Q: The target is the sugar-specific transcriptional regulator TrmB from Nitrososphaerota.

Target sequence: MEKSLLIQYLGDTPKLRIIDFFLENRSDYSKKEIIENTGISKTTFYKVWDDLVQFGIVKETRKYGMAQLYTLDESNPVIKKFMALDAELAKQAMKKATNKLAVAS

Starting nanobody, numbered sequentially: QVQLVESGGGLVQAGGSLRLSCAASRNIPGYPISAWFRRAPGKEREFVAAIYTRSGYAYYADSVKGRFTISRDHAKNTVSLQMNSLRPEDTAVYYCAIARTFEGVGYPEGYDYWGQGTRVTVSA

Structure prediction before any mutation:
Amino acid sequence: MEKSLLIQYLGDTPKLRIIDFFLENRSDYSKKEIIENTGISKTTFYKVWDDLVQFGIVKETRKYGMAQLYTLDESNPVIKKFMALDAELAKQAMKKATNKLAVAS
Amino acid sequence: QVQLVESGGGLVQAGGSLRLSCAASRNIPGYPISAWFRRAPGKEREFVAAIYTRSGYAYYADSVKGRFTISRDHAKNTVSLQMNSLRPEDTAVYYCAIARTFEGVGYPEGYDYWGQGTRVTVSA
Repeated sequence: MEKSLLIQYLGDTPKLRIIDFFLENRSDYSKKEIIENTGISKTTFYKVWDDLVQFGIVKETRKYGMAQLYTLDESNPVIKKFMALDAELAKQAMKKATNKLAVAS
Repeated sequence: QVQLVESGGGLVQAGGSLRLSCAASRNIPGYPISAWFRRAPGKEREFVAAIYTRSGYAYYADSVKGRFTISRDHAKNTVSLQMNSLRPEDTAVYYCAIARTFEGVGYPEGYDYWGQGTRVTVSA
């Protein structure tokens, strides 16, 4: 099971797993799709979902059939900071990978 | 089978510009790193640039910093390399490639799928 740098560095929590899913999948999704793709139990998902809505982390987009779809609210400064952290972790990982000792190559 | 196809190569005068594109034959989940490598005649492939597609963070070889820009178009599933201020030493076959992890991002062995290459010739 591959984990992003963000999850590896900050830990694997339900809230962060949902944020990380949206950072990887820049579209909108139903709650069912989010649950399926994150592997979070329904019970745990609903416990944290209200917080994500309350803090403006996720927002409603459109309906598709009978399902309400959601995405990250990228106008939220908290989400902008997560995106910046994600980019900084990638920057450091790429620098480390390109500067490895010659004996390792 | 995944196929990467480069385009945009050609002949250009020194100081000129070219834009290369890399398209995948199908969406490939789990490959967050795209890169360009090049091979000049008689030389091994060398790293040019890489991008972490979800954040857009890009990393460049020192020899191309400030002249080349790697970018990703989410809607088209393409990665591009804008090459400005081209020099004769940029003459090479350019390859795009994708990888699962950051380990070995500067080395060809870190990449699982490769394009066939597009030729860039920069005349004096």

All structures and binding effects here are predicted, not measured.

What happens with leucine in place of Val105 and glycine in place of Tyr107 in the nanobody's CDR3?

A: Predicted binding is stronger, and this variant becomes the template. Val105 rests against target Met94 and Ala97; leucine keeps only Ala97 but adds a backbone hydrogen bond to it. Glycine gives up Tyr107's faint contacts, and binder Tyr59 loses its Met94 contact and Thr98 hydrogen bond. The new bond may help, but neither substitution is isolated.

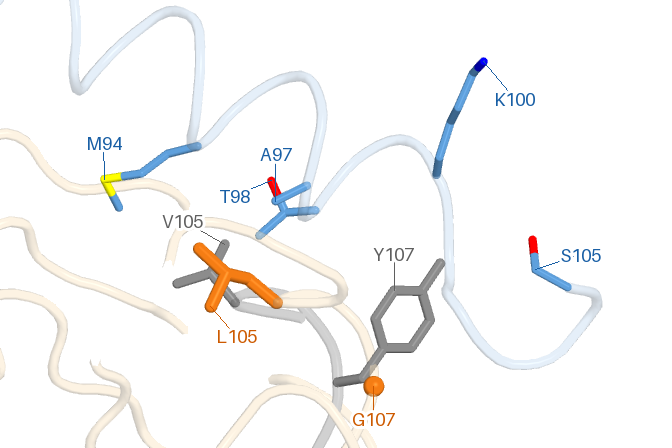
Leucine in place of Val105 and glycine in place of Tyr107 appear near target Met94 and Ala97, with old side chains gray, new ones orange and target residues blue. Here and below, any dashes link polar atoms that lie close in one sampled model; the text follows the consensus of the predictions, so the two can differ.

Q: What about lysine in place of Arg54 in CDR2, with alanine in place of Phe102 in CDR3?

A: The calculation strongly disfavors them. Arg54 forms salt bridges with target Asp20, Glu24 and Asp86, while Phe102 covers target Leu5, Ala90, Ala93 and Met94. The variant cannot be placed reliably, but lysine plausibly bridges the acids less well, and alanine offers little nonpolar surface.

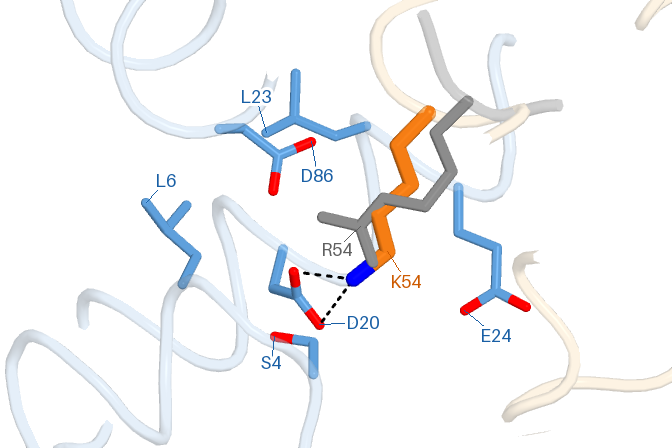
Lysine in place of Arg54 is shown with target Asp20, Glu24 and Asp86.

Q: And threonine in place of Arg100 with leucine in place of Gly106, both in CDR3?

A: Predicted binding is about unchanged, so the template stays. Position 100 only grazes the target either way. Leu106 trades a backbone hydrogen bond with target Ala97 for packing against Thr98 and Lys100. The nanobody shifts, and gains and losses may cancel.

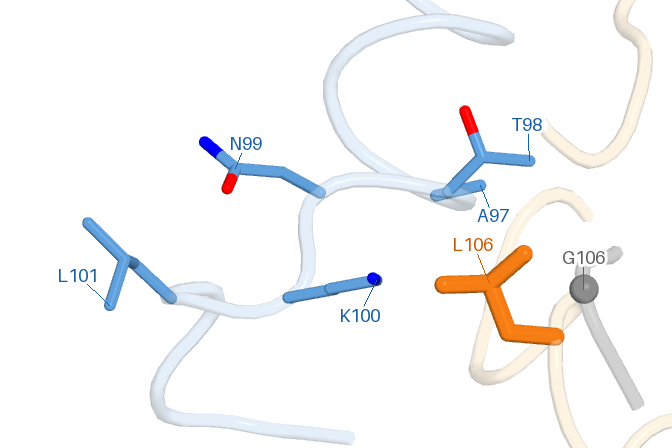
Leucine in place of Gly106 appears with target Ala97, Thr98 and Lys100.

Q: How does CDR2 take arginine in place of Tyr57 and leucine in place of Tyr59?

A: The pair is predicted to diminish binding. Tyr57 lies against target Lys91 and Met94, whereas arginine puts a positive charge beside Lys91, probably causing repulsion. Leu59 keeps target Thr98 and gains Met94, but loses Lys95 and a hydrogen bond to Asn99.

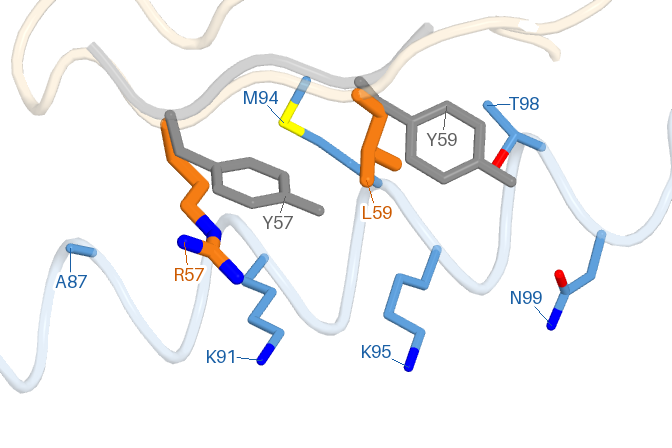
Arginine in place of Tyr57 and leucine in place of Tyr59 appear with target Lys91, Met94 and Thr98.

Q: What follows from leucine in place of Phe102 and asparagine in place of Leu105?

A: They are predicted to destabilize the complex. Leu102 retains target Ala93 and Met94 but misses Leu5 and Ala90, and polar Asn105 leaves target Ala97 for Lys100. Either loss of nonpolar contact could contribute.

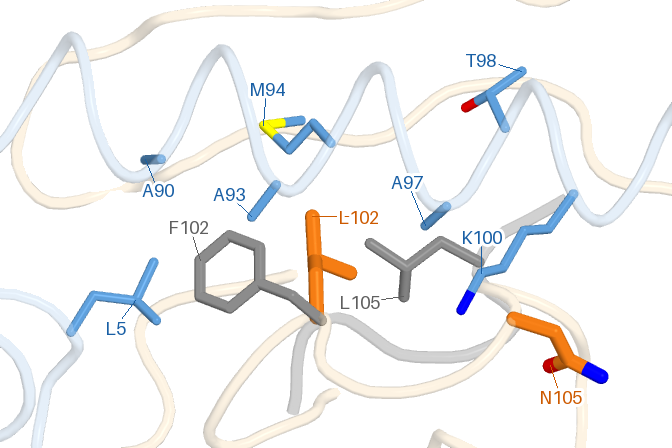
Leucine in place of Phe102 and asparagine in place of Leu105 appear with target Leu5, Met94 and Ala97.

Q: Suppose CDR2 has glycine in place of Ala50 and valine in place of Tyr52?

A: Predicted binding is much weaker. Tyr52 hydrogen-bonds to target Asp86 and lies against it and Ala90; the shorter valine keeps only Ala90. Glycine loses a marginal contact with target Met94, and the nanobody shifts.

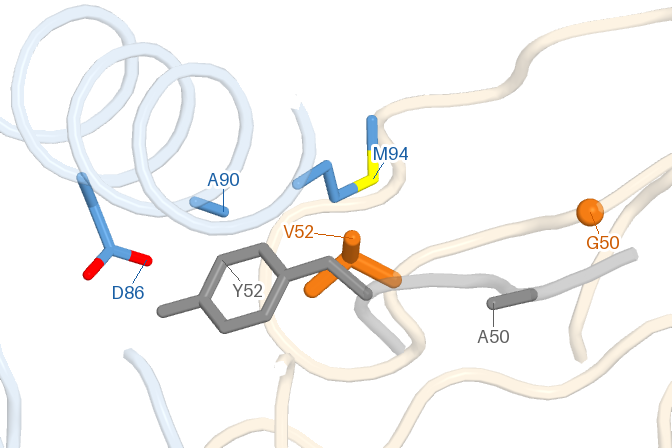
Glycine in place of Ala50 and valine in place of Tyr52 appear with target Asp86, Ala90 and Met94.

Q: What about phenylalanine in place of Tyr52 and proline in place of Arg54?

A: This is predicted to be very harmful, and no dependable binding arrangement emerges. Together they remove the hydroxyl and positive charge that engage the target's acids, and proline may also distort the loop.

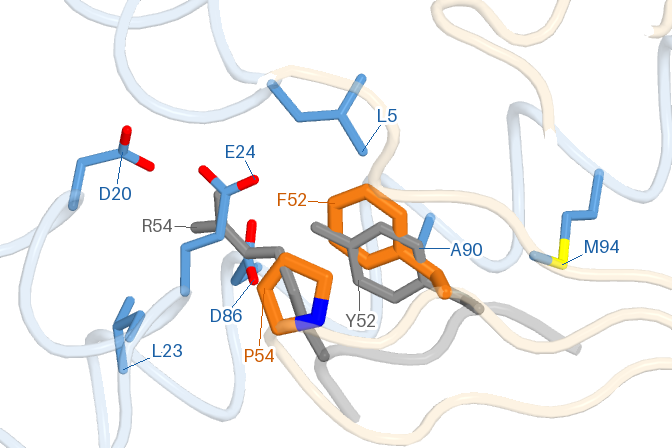
Phenylalanine in place of Tyr52 and proline in place of Arg54 appear with target Asp20, Glu24 and Asp86.

Q: And histidine in place of Arg54 with serine in place of Leu105?

A: The variant is disfavored by the calculation. Histidine still touches target Leu23 and Glu24 and hydrogen-bonds to Asp20, but it is mostly uncharged, and the salt bridges disappear. Ser105 merely brushes target Met94 and Ala97.

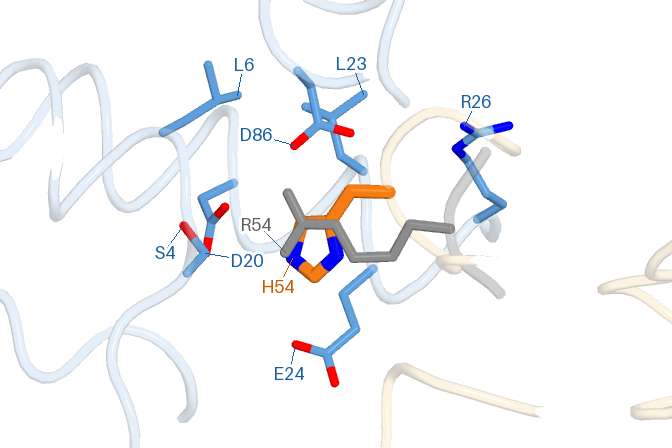
Histidine in place of Arg54 is shown with target Asp20, Leu23 and Glu24.

Q: How about serine in place of Gly30 in CDR1, with histidine in place of Leu105?

A: Weaker binding is predicted. Position 30 skims target Glu24 either way. His105 loses leucine's packing and backbone bond with target Ala97, which is the likelier cause, and binder Thr101 loses target Glu2.

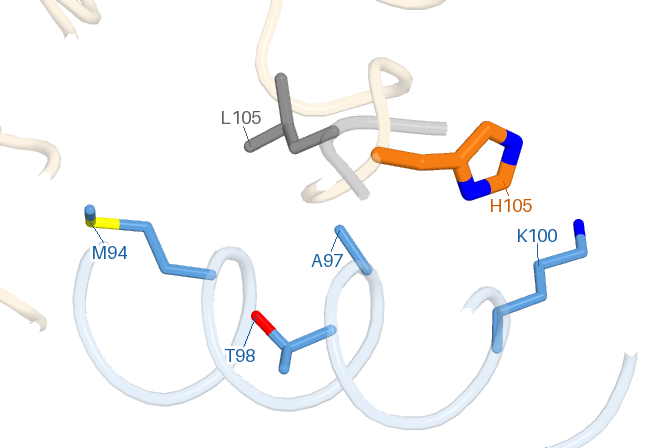
Histidine in place of Leu105 appears with target Ala97 and Lys100.

Q: What do leucine in place of Tyr52 and leucine in place of Glu103 do?

A: They are predicted to diminish binding sharply, leaving the complex's geometry uncertain. Glu103, in CDR3, hardly reaches target Ala97, so suspicion falls on losing Tyr52's hydrogen bond to target Asp86.

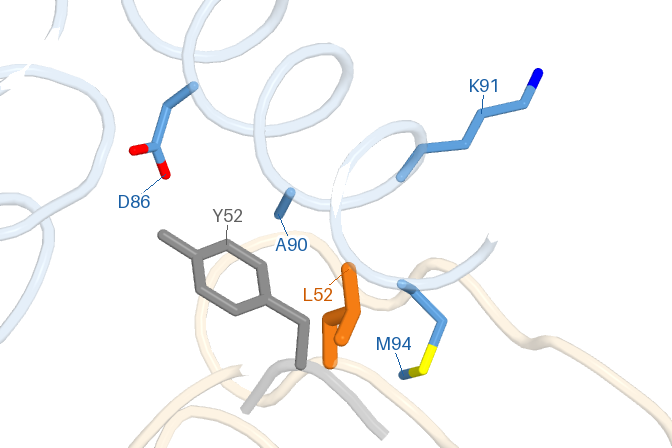
Leucine in place of Tyr52 is drawn with target Asp86 and Ala90.

Q: What about leucine in place of Phe102 alone?

A: It is predicted to be harmful. Leucine keeps target Leu5 but loses Ala90, Ala93 and Met94, and binder Tyr52 lets go of Asp86. Spanning this nonpolar patch apparently takes the broader ring.

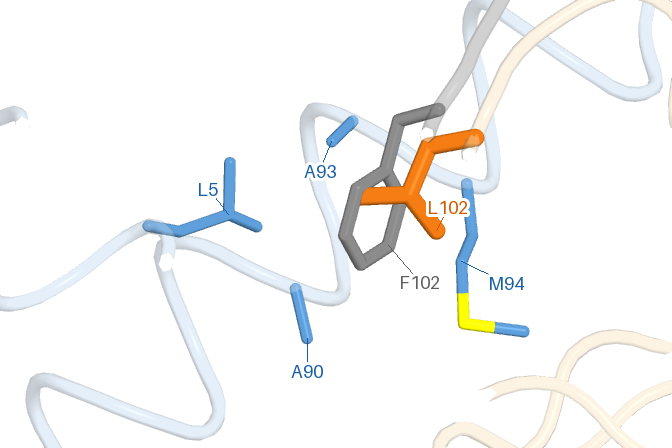
Leucine in place of Phe102 appears with target Leu5, Ala90, Ala93 and Met94.

Q: And tyrosine in place of Asn27 in CDR1?

A: It is predicted to be harmless, though no better, and is not kept. Asn27 has no stable contact in this template, while tyrosine hydrogen-bonds to target Glu24 and Asn25. The contacts do not explain why that brings no gain.

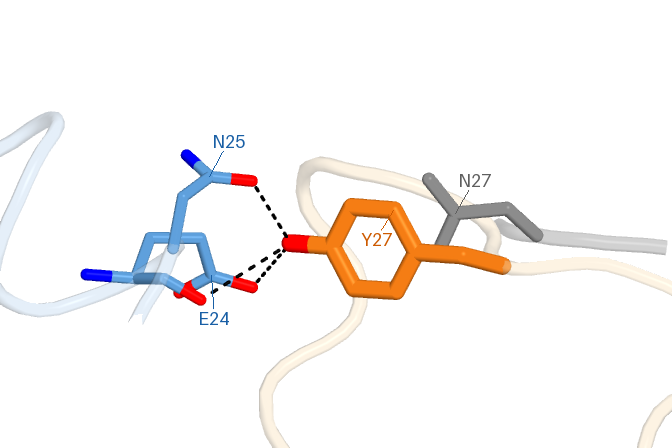
Tyrosine in place of Asn27 is shown with target Glu24 and Asn25.

Q: What does aspartate in place of Tyr57 do?

A: It is predicted to boost binding and joins the template. Position 57 leaves target Lys91 and Met94 for the target's terminal Ser105. Binder Ala58 gains a backbone hydrogen bond with target Ala104, and binder Tyr59 moves from Lys95 and Thr98 to Met94 and Leu101. A negative charge may suit this lysine-rich stretch, although Asp57 makes no salt bridge here.

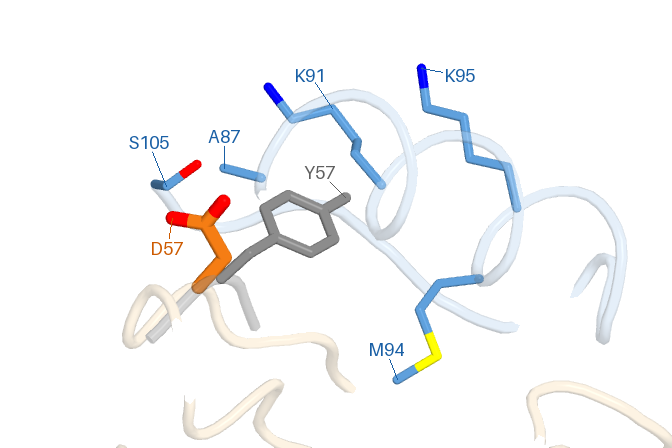
Aspartate in place of Tyr57 appears with target Lys91, Met94 and Ser105.

Q: How about leucine in place of Gly104 and leucine in place of Gly106 in CDR3?

A: The pair is predicted to stabilize the complex, and both enter the template. Leu106 settles against target Thr98, which glycine only grazes, while position 104 has no lasting contact either way. Binder Asp57 gains a salt bridge with target Lys91 and Tyr59 returns to Thr98, though Ala58's backbone bond goes. Credit cannot be divided between the leucines.

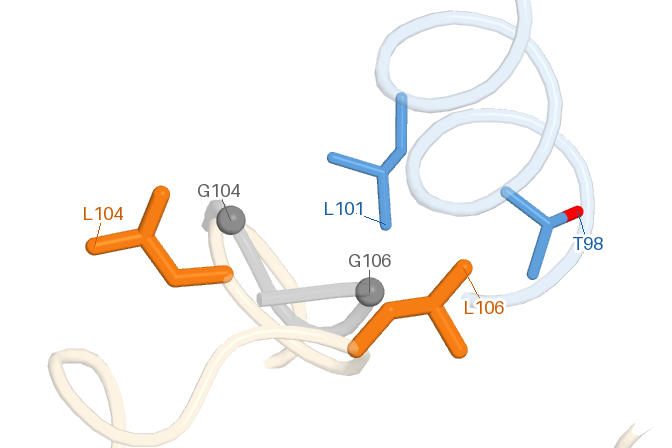
Leucines in place of Gly104 and Gly106 appear with target Thr98 and Leu101.

Q: What happens with histidine in place of Tyr52 and histidine in place of Thr101?

A: Predicted binding is far weaker, with no trustworthy placement of the nanobody. In the template, Tyr52 bonds to target Asp86 and CDR3's Thr101 touches target Glu2; disturbing either could matter.

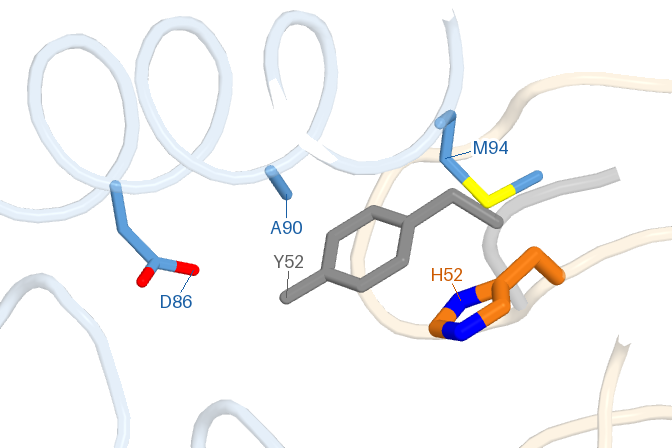
Histidine in place of Tyr52 is drawn with target Asp86 and Ala90.

Q: And glutamine in place of Tyr52 with tyrosine in place of Glu103?

A: The calculation heavily disfavors this variant and gives no reliable structure. Glutamine can hydrogen-bond, but may lack tyrosine's reach and flat surface against target Asp86 and Ala90. The new Tyr103 could also contribute.

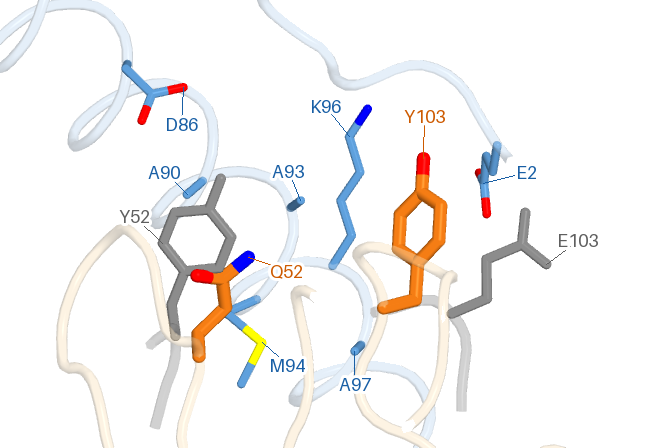
Glutamine in place of Tyr52 and tyrosine in place of Glu103 appear with target Asp86, Ala90 and Ala97.

Q: What about methionine in place of Ser55 in CDR2?

A: It is predicted to diminish binding. Serine touches target Ala87, and methionine adds Met83 and Asp86. Those contacts do not explain the decline, though bulk beside the Asp86 interactions may be unwelcome.

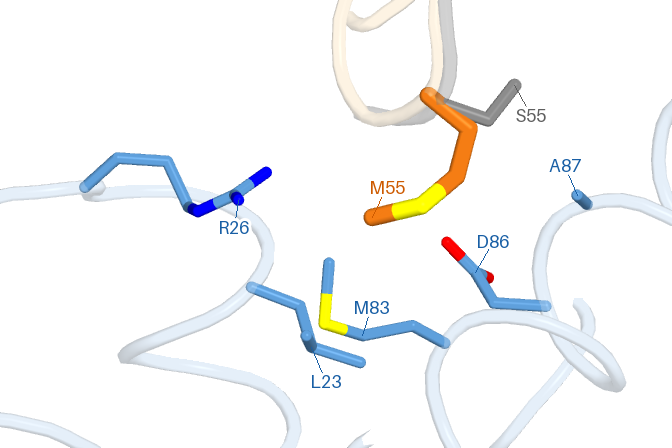
Methionine in place of Ser55 is shown with target Met83, Asp86 and Ala87.

Q: Which design comes out best overall?

A: It is the template carrying Asp57, Leu104, Leu105, Leu106 and Gly107. Its predicted binding is far stronger than the starting nanobody's, and its interface is modelled confidently.

Final sequence: QVQLVESGGGLVQAGGSLRLSCAASRNIPGYPISAWFRRAPGKEREFVAAIYTRSGDAYYADSVKGRFTISRDHAKNTVSLQMNSLRPEDTAVYYCAIARTFELLLGPEGYDYWGQGTRVTVSA

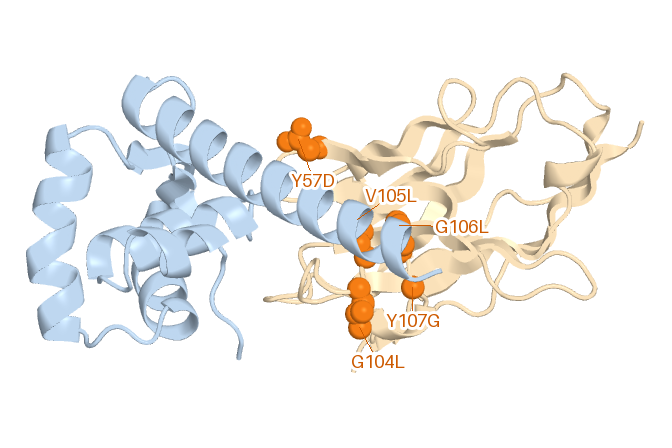
The whole complex shows the target in pale blue and the nanobody in pale orange, with changed side chains as orange spheres.

Q: What does this target want from a binder?

A: The predictions favor Arg54 against the target's acidic Asp20, Glu24 and Asp86, Tyr52 bonding to Asp86, and Phe102's ring across target Leu5, Ala90, Ala93 and Met94. They also favor aspartate at binder position 57 near target Lys91 and, alongside their partner substitutions, leucines at 105 and 106 against target Met94 and Thr98.

They disfavor methionine at 55 and a smaller side chain at 102. Every variant that replaces Tyr52 or Arg54, puts arginine at 57 or makes 105 polar is also disfavored, although each carries another substitution. Extra contacts alone do not ensure stronger predicted binding.